The target is bL25, a protein of the large subunit of the bacterial ribosome.

Target sequence: MSNFSLPAETRAKTGKGASRALRREGRVPVVVYGGNAEPVAAHVEEKELVRLLNTGNFFDGEVEIVVDGAAVKTVAKDVAVHPVTDRPEHVDFLRV

The site spans several strands, nearby loops and part of a helix, mixing hydrophobic and charged side chains. The binder is a helical miniprotein of 92 residues.

Starting binder: SRRFNEILEELFELLQSRRGGAPSAETRERIIRYLRIIFREFRGRPEETVEFFIEKIRRLIERKIRRGYPGWEEVLRKFEEFEREYEEARRR

Folding the sequences together gives this model.
């Protein structure tokens, strides 16, 4: 049973610096990988991600990533945070 | 392709492992072999996808270096060598 649900979108700004541009707009880049399927680059709303991180249980269960309306069961494997601000910069989700 | 997807998943498992202790030399060598394959496969993929993965892989390697694990400076050096080769091939 999934413990969390997190909407994601696959349309990202292209070109160098896209991740920085997304973060300036309040979106956090994520990848969904594994499950013998092509990996997907997406982004999620920072406020929603921070809310889930602040539960203290984000890594303990499943996260349902809803990519353009299609739900994918995953587990969070890694969150990169800014060393000074502690804001999330990137998240990896492994399909289960 | 299935080979790319499988190697990418195995690479991330190796880079993100939370098992105790520093990774072995054999593990670091396997990572270097996977990086070479992955960077070749990047040539056939959209730049935005490649940039996400390059940034993530670099951060994971740098985290190992910050934790003081031996031999990871060599892994970073190889990563940067493969990145430069990828960038050169892309311009062709």
């Amino acid at each position: 049973m999934s413990n969390f649900s997190l909407p994601a979108e696959t349309r990202a700004k292209t070109g160098k610096g896209a991740s920085r541009a997304l973060r300036r707009e309040g979106r956090v880049p994520v990848v969904v990988y594994g499950g013998n399927a092509e990996p997907v680059a997406a982004h999620v709303e920072e406020k929603e991600l921070v809310r889930l991180l602040n539960t203290g249980n984000f890594f303990d269960g499943e996260v349902e990533i809803v990519v353009d309306g299609a739900a994918v069961k995953t587990v969070a494997k890694d969150v990169a945070v800014h060393p000074v601000t502690d804001r999330p910069e990137h998240v990896d989700f492994l399909r289960v | 392709s299935r080979r790319f997807n499988e190697i990418l998943e195995e690479l991330f498992e190796l880079l993100q492992s939370r098992r105790g202790g520093a990774p072995s030399a054999e593990t670091r060598e396997r990572i270097i072999r996977y990086l070479r394959i992955i960077f070749r496969e990047f040539r056939g993929r959209p730049e935005e996808t490649v940039e996400f993965f390059i940034e993530k892989i670099r951060r994971l390697i740098e985290r190992k270096i910050r934790r003081g694990y031996p031999g990871w400076e060599e892994v970073l050096r190889k990563f940067e060598e493969f990145e430069r080769e990828y960038e050169e091939a892309r311009r062709r």

All structures and outcomes here come from modelling, so every statement about binding is a prediction, not a measurement. Each variant makes its changes in the binder and is compared with the incumbent, the best design so far.

What does p.Phe12Leu/p.Arg18Glu do? Phe12, in helix 1, rests on target Tyr33, while Arg18, in helix 2, grazes target Phe59, Lys77 and Asp78.

Result: Computed binding is about level, and the starting design stays. Leu12 still meets target Tyr33, and Glu18 has no stable contact. An aliphatic side chain seems adequate at position 12.

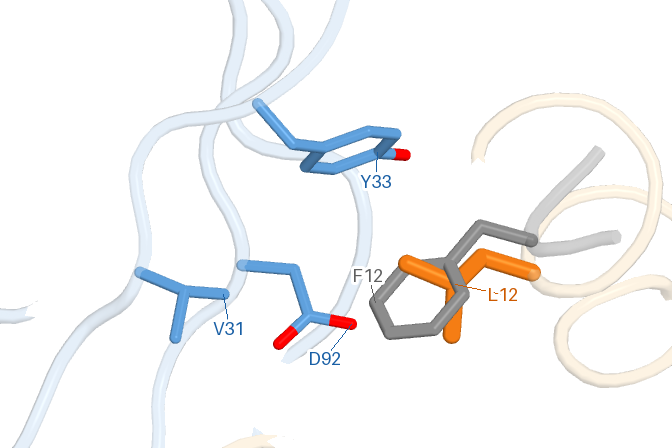
The p.Phe12Leu change near target Val31, Tyr33 and Asp92, with the old side chain gray, the new one orange and target residues blue. Here and below, any dashes link polar atoms that lie close in one sampled model; the discussion ignores those that don't recur across predictions.

How does p.Gln16Arg/p.Pro23Ala fare? Gln16, in helix 1, hydrogen-bonds to target Tyr33 and Asp92. Pro23 sits in a loop without lasting target contact.

Result: Computed binding goes up sharply, and both changes enter the new incumbent. Arg16 keeps the bond to target Tyr33, forms a salt bridge with Asp92 and lies along Asp78 and the like-charged Lys77. Ala23 makes no contact, so charge pairing by arginine is a plausible explanation, though a loop effect cannot be excluded.

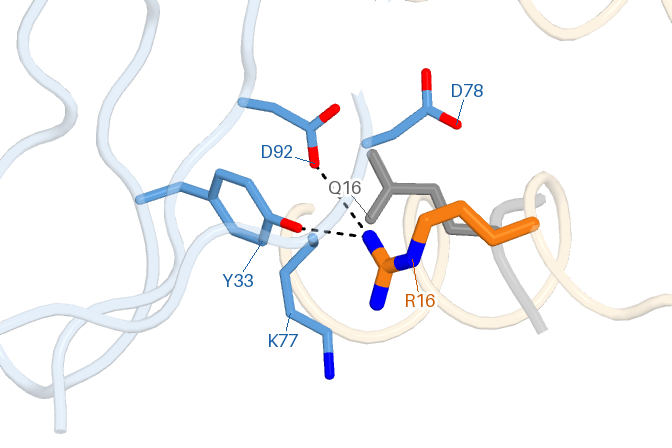
The p.Gln16Arg change with target Tyr33, Lys77, Asp78 and Asp92.

What follows from p.Phe53Tyr/p.Arg63Lys, both in helix 4? Phe53 nestles against target Val31, Tyr33 and Pro39, and Arg63 forms a salt bridge with target Asp78.

Result: The variant ranks far lower, and the model cannot place it reliably. A tyrosine hydroxyl may be hard to bury in that hydrophobic patch, but there are no dependable contacts to check this against.

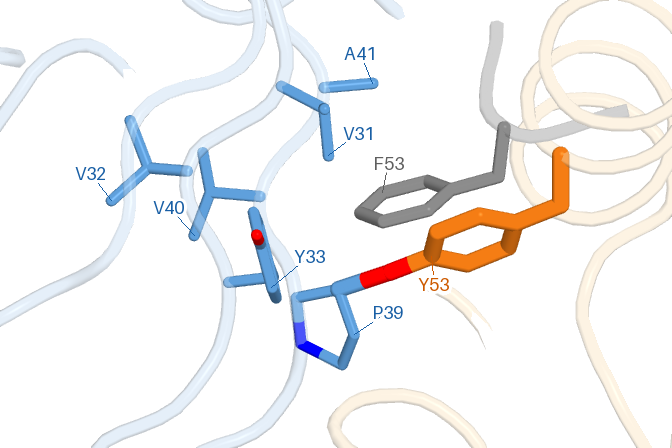
The p.Phe53Tyr change with target Val31, Tyr33 and Pro39.

What about p.Glu9Asp/p.Phe52Leu? Glu9, in helix 1, lies against target Tyr33, Gly34 and Leu94. Phe52, in helix 4, contacts target Leu22, Pro29, Ala41 and Ala42, with a backbone hydrogen bond to His90.

Result: The modelled interface deteriorates badly. Of those target partners, Asp9 keeps only Tyr33, and Leu52 only Pro29 and Ala41. Both side chains are smaller, and either loss of coverage could be responsible.

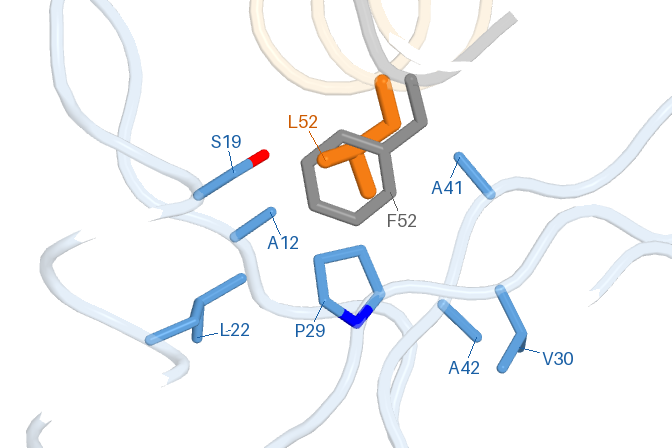
The p.Phe52Leu change with target Leu22, Pro29, Ala41 and Ala42.

How does p.Phe4Asn/p.Phe12Leu compare? In helix 1, Phe4 covers target Pro39, and Phe12 now touches target Tyr33 and Asp92.

Result: By the model, this variant is much less likely to bind. Asn4 and binder Leu8 both lose target Pro39, while Leu12 retains only Tyr33. Since Leu12 was tolerated earlier, albeit in another background, suspicion falls on polar asparagine replacing a hydrophobic contact.

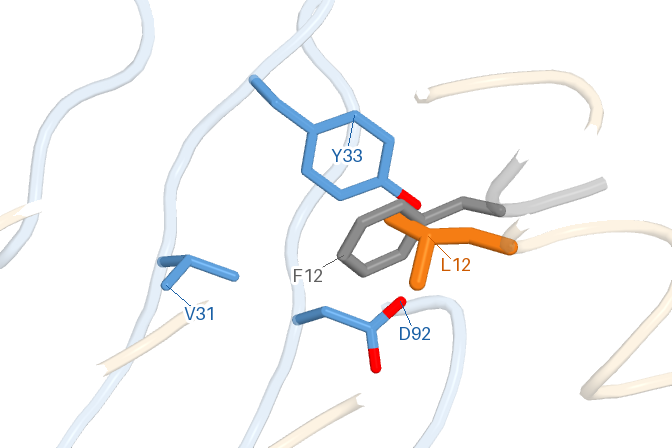
The p.Phe12Leu change with target Val31, Tyr33 and Asp92.

What is the effect of p.Ser1Asp/p.Glu55Ser? Ser1, at the binder's tip, hydrogen-bonds through its backbone to target Glu38. Glu55, in helix 4, hydrogen-bonds to target Ser19, pairs with Arg23 and touches His90.

Result: Computed binding goes down steeply. Asp1 contacts target Ala37 and Glu38, bonding to the latter's backbone but bringing negative charges together. Ser55 merely brushes target His90. Repulsion and the missing salt bridge may both contribute.

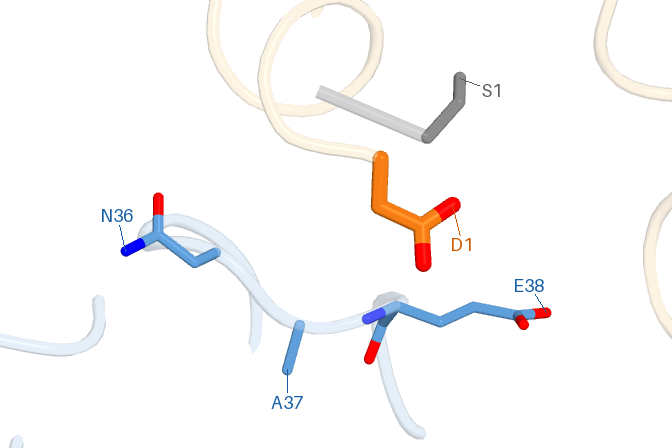
The p.Ser1Asp change with target Asn36, Ala37 and Glu38.

Where does p.Ser1Thr/p.Arg16Gln rank? Ser1 has its backbone bond to target Glu38, and Arg16 engages target Tyr33, Lys77, Asp78 and Asp92.

Result: It ranks far lower. Thr1 touches target Ala37 and still bonds to Glu38, but Gln16 only skims Asp78, and binder Leu8, Glu9 and Phe12 shed contacts too. This supports the inference that arginine helps anchor helix 1.

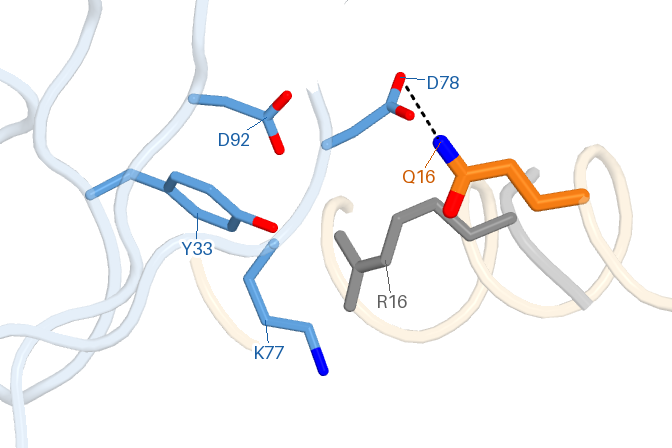
The p.Arg16Gln change with target Tyr33, Lys77, Asp78 and Asp92.

What happens with p.Leu8Tyr/p.Arg59Ser? Leu8, in helix 1, leans on target Pro39. Arg59, in helix 4, touches target Ala80 and forms a salt bridge with Glu89, close to the like-charged Arg23.

Result: The pair is computed to be strongly unfavorable. Tyr8 has just a glancing contact with target Tyr33, Ser59 has no steady partner, and binder Phe52 loses its bond to target His90. Tyrosine may fit poorly, or serine may be too short.

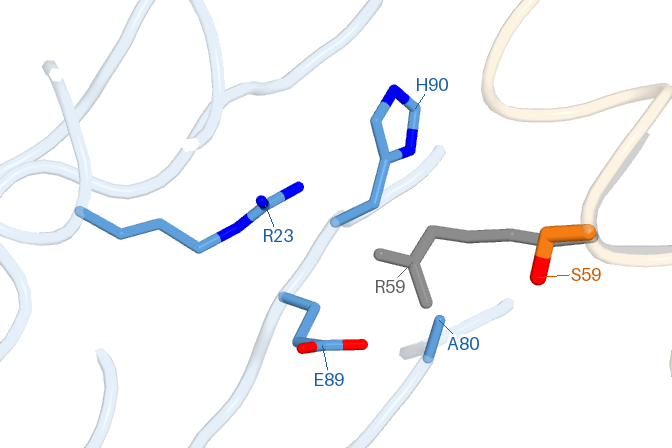
The p.Arg59Ser change with target Arg23, Ala80 and Glu89.

What comes of p.Asn5Trp/p.Thr49Val? Asn5, in helix 1, hydrogen-bonds to the backbone of target Ala37. Thr49, in helix 4, sits against target Ala41.

Result: The ranking is far lower, with no trustworthy bound arrangement. Tryptophan could crowd the target loop, and valine removes a hydroxyl, but either explanation is conjecture.

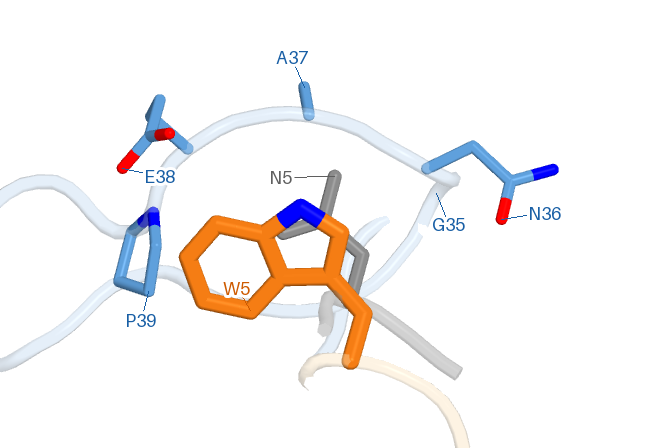
The p.Asn5Trp change beside the target loop from Gly35 to Pro39.

How does the model judge p.Phe4Leu/p.Lys56Ile? Phe4 covers target Pro39. Lys56, in helix 4, touches target His90 and forms salt bridges with Asp78 and Asp92.

Result: Computed binding hardly moves, so the incumbent stays. Leu4 keeps target Pro39. Ile56 gives up the salt bridges but meets target Val31 and His90, and binder Leu60 also reaches His90. Hydrophobic contact may compensate for the lost charge pairing.

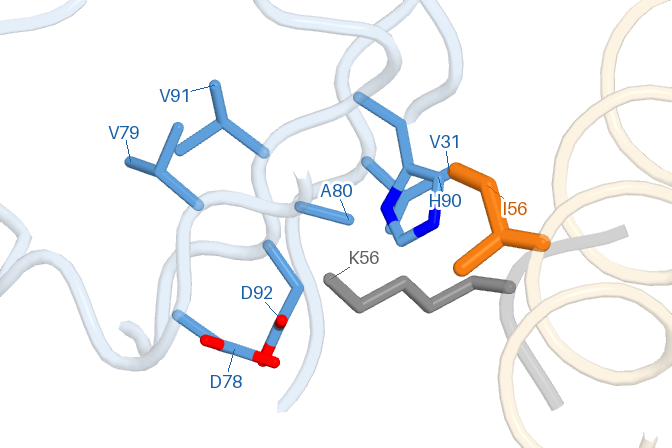
The p.Lys56Ile change with target Val31, Asp78, His90 and Asp92.

What does p.Phe4Ile/p.Glu29Arg bring? Phe4 rests on target Pro39, while Glu29, in helix 3, has no regular target partner.

Result: The modelled interface improves, and both changes are carried forward. Ile4 keeps target Pro39, Arg29 stays off the target, and binder Ser1 gains contact with target Ala37 and Glu38. Isoleucine may let the tip settle closer, though the charge reversal could also act indirectly.

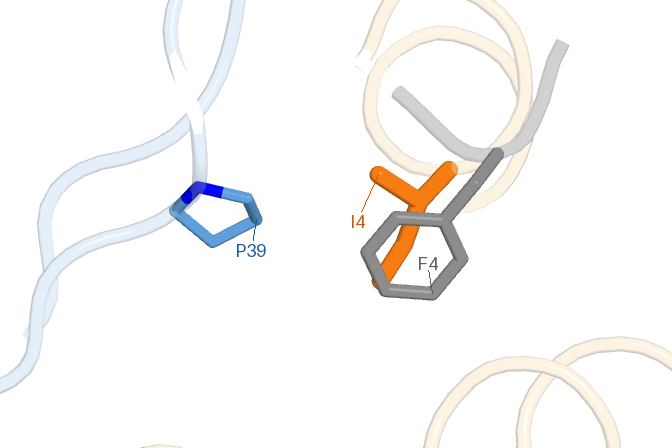
The p.Phe4Ile change with target Pro39.

How does p.Ser1Lys/p.Arg63Lys perform? Ser1 now touches target Ala37 and hydrogen-bonds to Glu38, and Arg63 pairs with target Asp78.

Result: Computed binding goes down. Lys1 stays against both target residues but loses the hydrogen bond, and Lys63 has no lasting contact. Positive charge alone seems insufficient at position 63, where arginine's reach may matter, although the tip could share the blame.

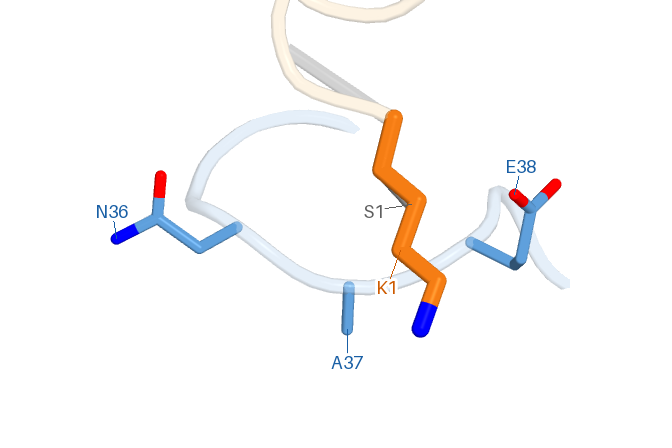
The p.Ser1Lys change with target Asn36, Ala37 and Glu38.

What about p.Glu51Asp/p.Arg59Phe, both in helix 4? Glu51 grazes target Gly15. Arg59 contacts target Ala80 and Glu89, near Arg23.

Result: The variant ranks about the same and is not adopted. Asp51 has no steady contact, while Phe59 lies on target Ala80 and Val81. The ring's contacts, perhaps with relief from repulsion by target Arg23, may offset the lost salt bridge.

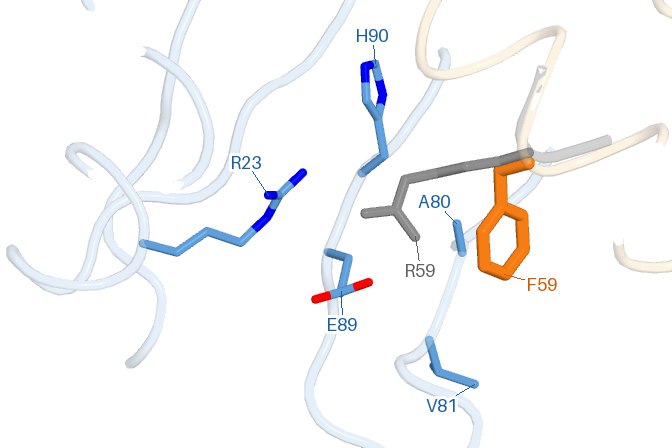
The p.Arg59Phe change with target Arg23, Ala80, Val81 and Glu89.

What follows from p.Arg16Ala/p.Glu87Asp? Arg16 bonds to target Tyr33 and Asp92 and lies along Lys77 and Asp78. Glu87, in helix 5, just brushes target Lys16.

Result: Binding becomes much less likely, by the model. Neither new residue holds on to the target, and binder Leu8, Thr49 and Phe52 lose contacts as well. With Glu87 so peripheral, removing arginine is the likelier cause, consistent with the return to glutamine earlier.

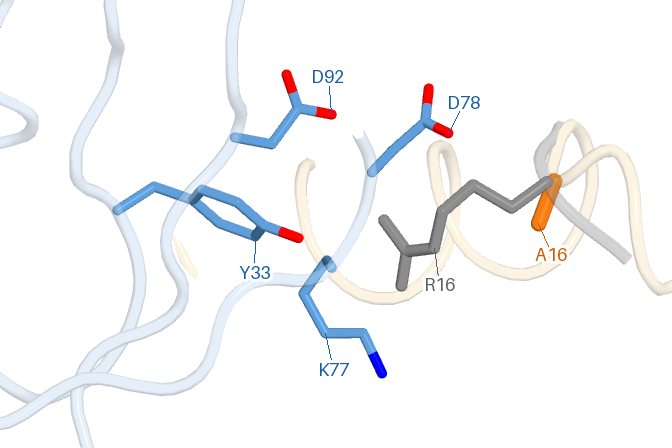
The p.Arg16Ala change with target Tyr33, Lys77, Asp78 and Asp92.

Where does p.Glu51Asp/p.Phe53Leu land? Glu51 skims target Gly15, and Phe53 spans target Val31, Tyr33 and Pro39.

Result: It ranks lower. Asp51 hydrogen-bonds to the backbone of target Gly15, but Leu53 reaches only Val31. Asp51 was part of a neutral variant, so leucine's poorer coverage of the hydrophobic patch is the more probable reason.

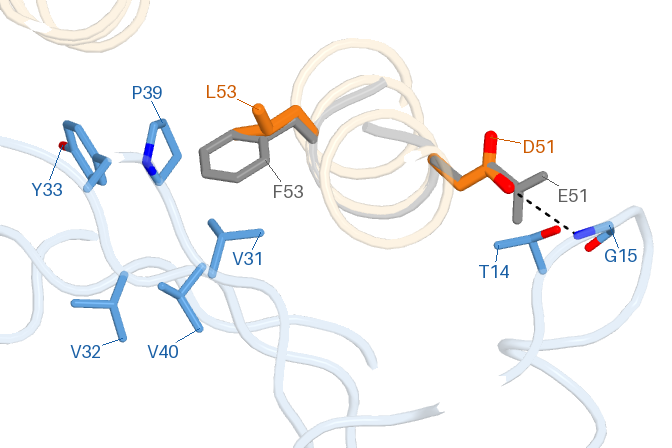
The p.Glu51Asp/p.Phe53Leu changes with target Gly15, Val31, Tyr33 and Pro39.

What is the effect of p.Leu8Phe/p.Phe52Leu? Leu8 now touches target Tyr33 and Pro39. Phe52 contacts target Leu22, Pro29, Ala41 and Ala42 and bonds to His90.

Result: The modelled interface deteriorates greatly. Phe8 keeps the same partners, though binder Ser1 loses its bond to target Glu38. Leu52 retains the His90 bond and gains target Arg11, but again misses Leu22 and Ala42. The repeated loss suggests that this hollow needs a ring, although Leu52 never appears alone.

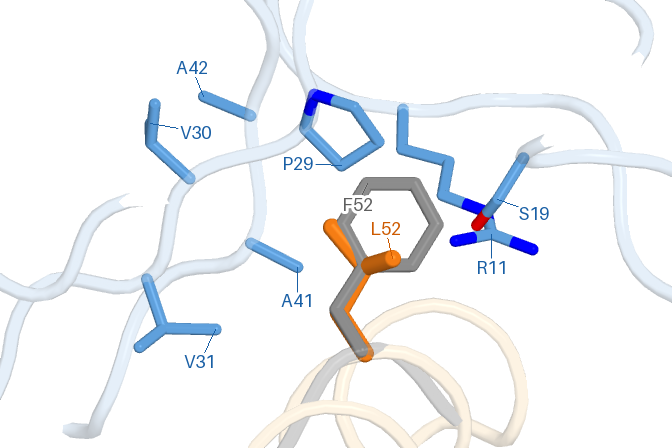
The p.Phe52Leu change with target Arg11, Pro29, Ala41 and Ala42.

How does p.Glu9Met/p.Lys56Thr fare? Glu9 lies against target Tyr33, Gly34 and Leu94. Lys56 pairs with target Asp78 and Asp92, bonds to the Asp78 backbone and touches His90.

Result: These changes are computed to be highly unfavorable. Met9 preserves the old contacts, whereas Thr56 only touches and hydrogen-bonds to target His90. Threonine loses the salt bridges without the Val31 contact that isoleucine gained, which may explain the drop, though methionine could contribute.

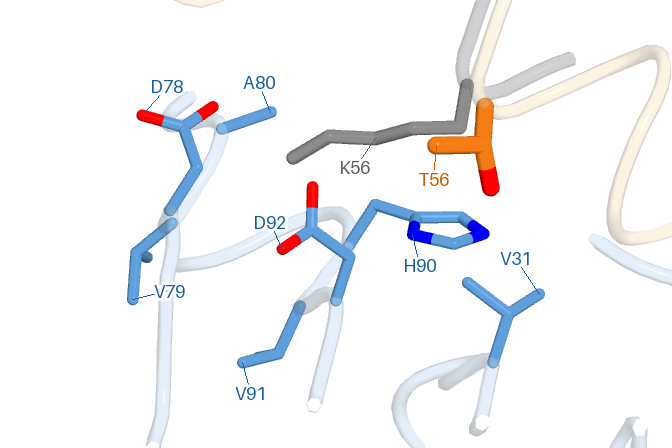
The p.Lys56Thr change with target Val31, Asp78, His90 and Asp92.

What does p.Ser1Arg/p.Glu9Phe do? Ser1 touches target Ala37 and bonds to Glu38, while Glu9 meets target Tyr33, Gly34 and Leu94.

Result: Computed binding goes down, and the incumbent stands. Arg1 spreads over target Asn36, Ala37 and Glu38 without the hydrogen bond, and Phe9 loses Gly34. Either bulky side chain may fit this loop less well.

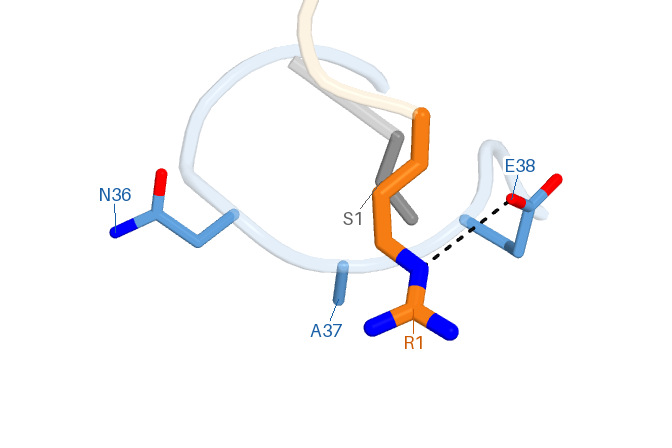
The p.Ser1Arg change with target Asn36, Ala37 and Glu38.

The best design overall carries p.Phe4Ile/p.Gln16Arg/p.Pro23Ala/p.Glu29Arg. It ranks far higher than the start, and its interface is predicted with confidence.

Final binder: SRRINEILEELFELLRSRRGGAASAETRRRIIRYLRIIFREFRGRPEETVEFFIEKIRRLIERKIRRGYPGWEEVLRKFEEFEREYEEARRR

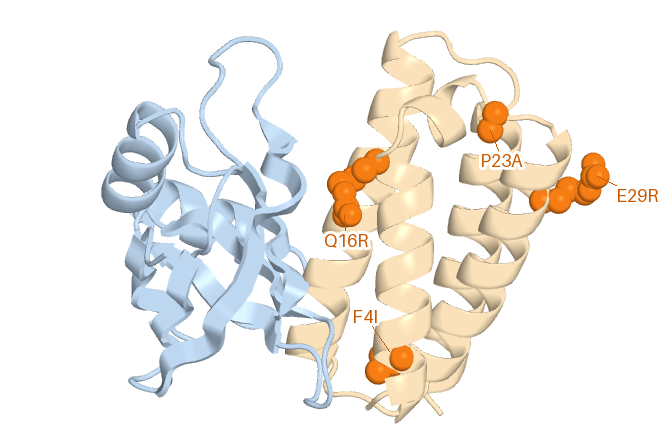
The final complex, with the target pale blue, the binder pale orange and side chains that differ from the start as orange spheres.

The predictions favor an interface carried by binder helices 1 and 4, with hydrophobic contacts flanked by charge pairs. Because changes came in pairs, individual preferences are inferences. The best supported are arginine at 16, reaching target Tyr33 and Asp92; phenylalanine at 52, against target Leu22, Pro29, Ala41 and Ala42; and phenylalanine at 53, over target Val31, Tyr33 and Pro39. Position 4 suits a hydrophobic side chain on target Pro39, with leucine beside it at 8.

Around these, the model favors keeping Ser1, Asn5 and Glu9 along the target loop, Glu55 against target Arg23, and Arg63 against target Asp78. There is some latitude: position 12 appears to accept leucine, 56 either lysine or isoleucine, and 59 either arginine or phenylalanine.

The predictions argue against shrinking the side chains at 16, 52 and 53, adding polar groups at 4 or 53, putting bulk at 1, 5 or 8, and trading the salt bridges at 55, 56 or 59 for short polar residues that offer little contact in return.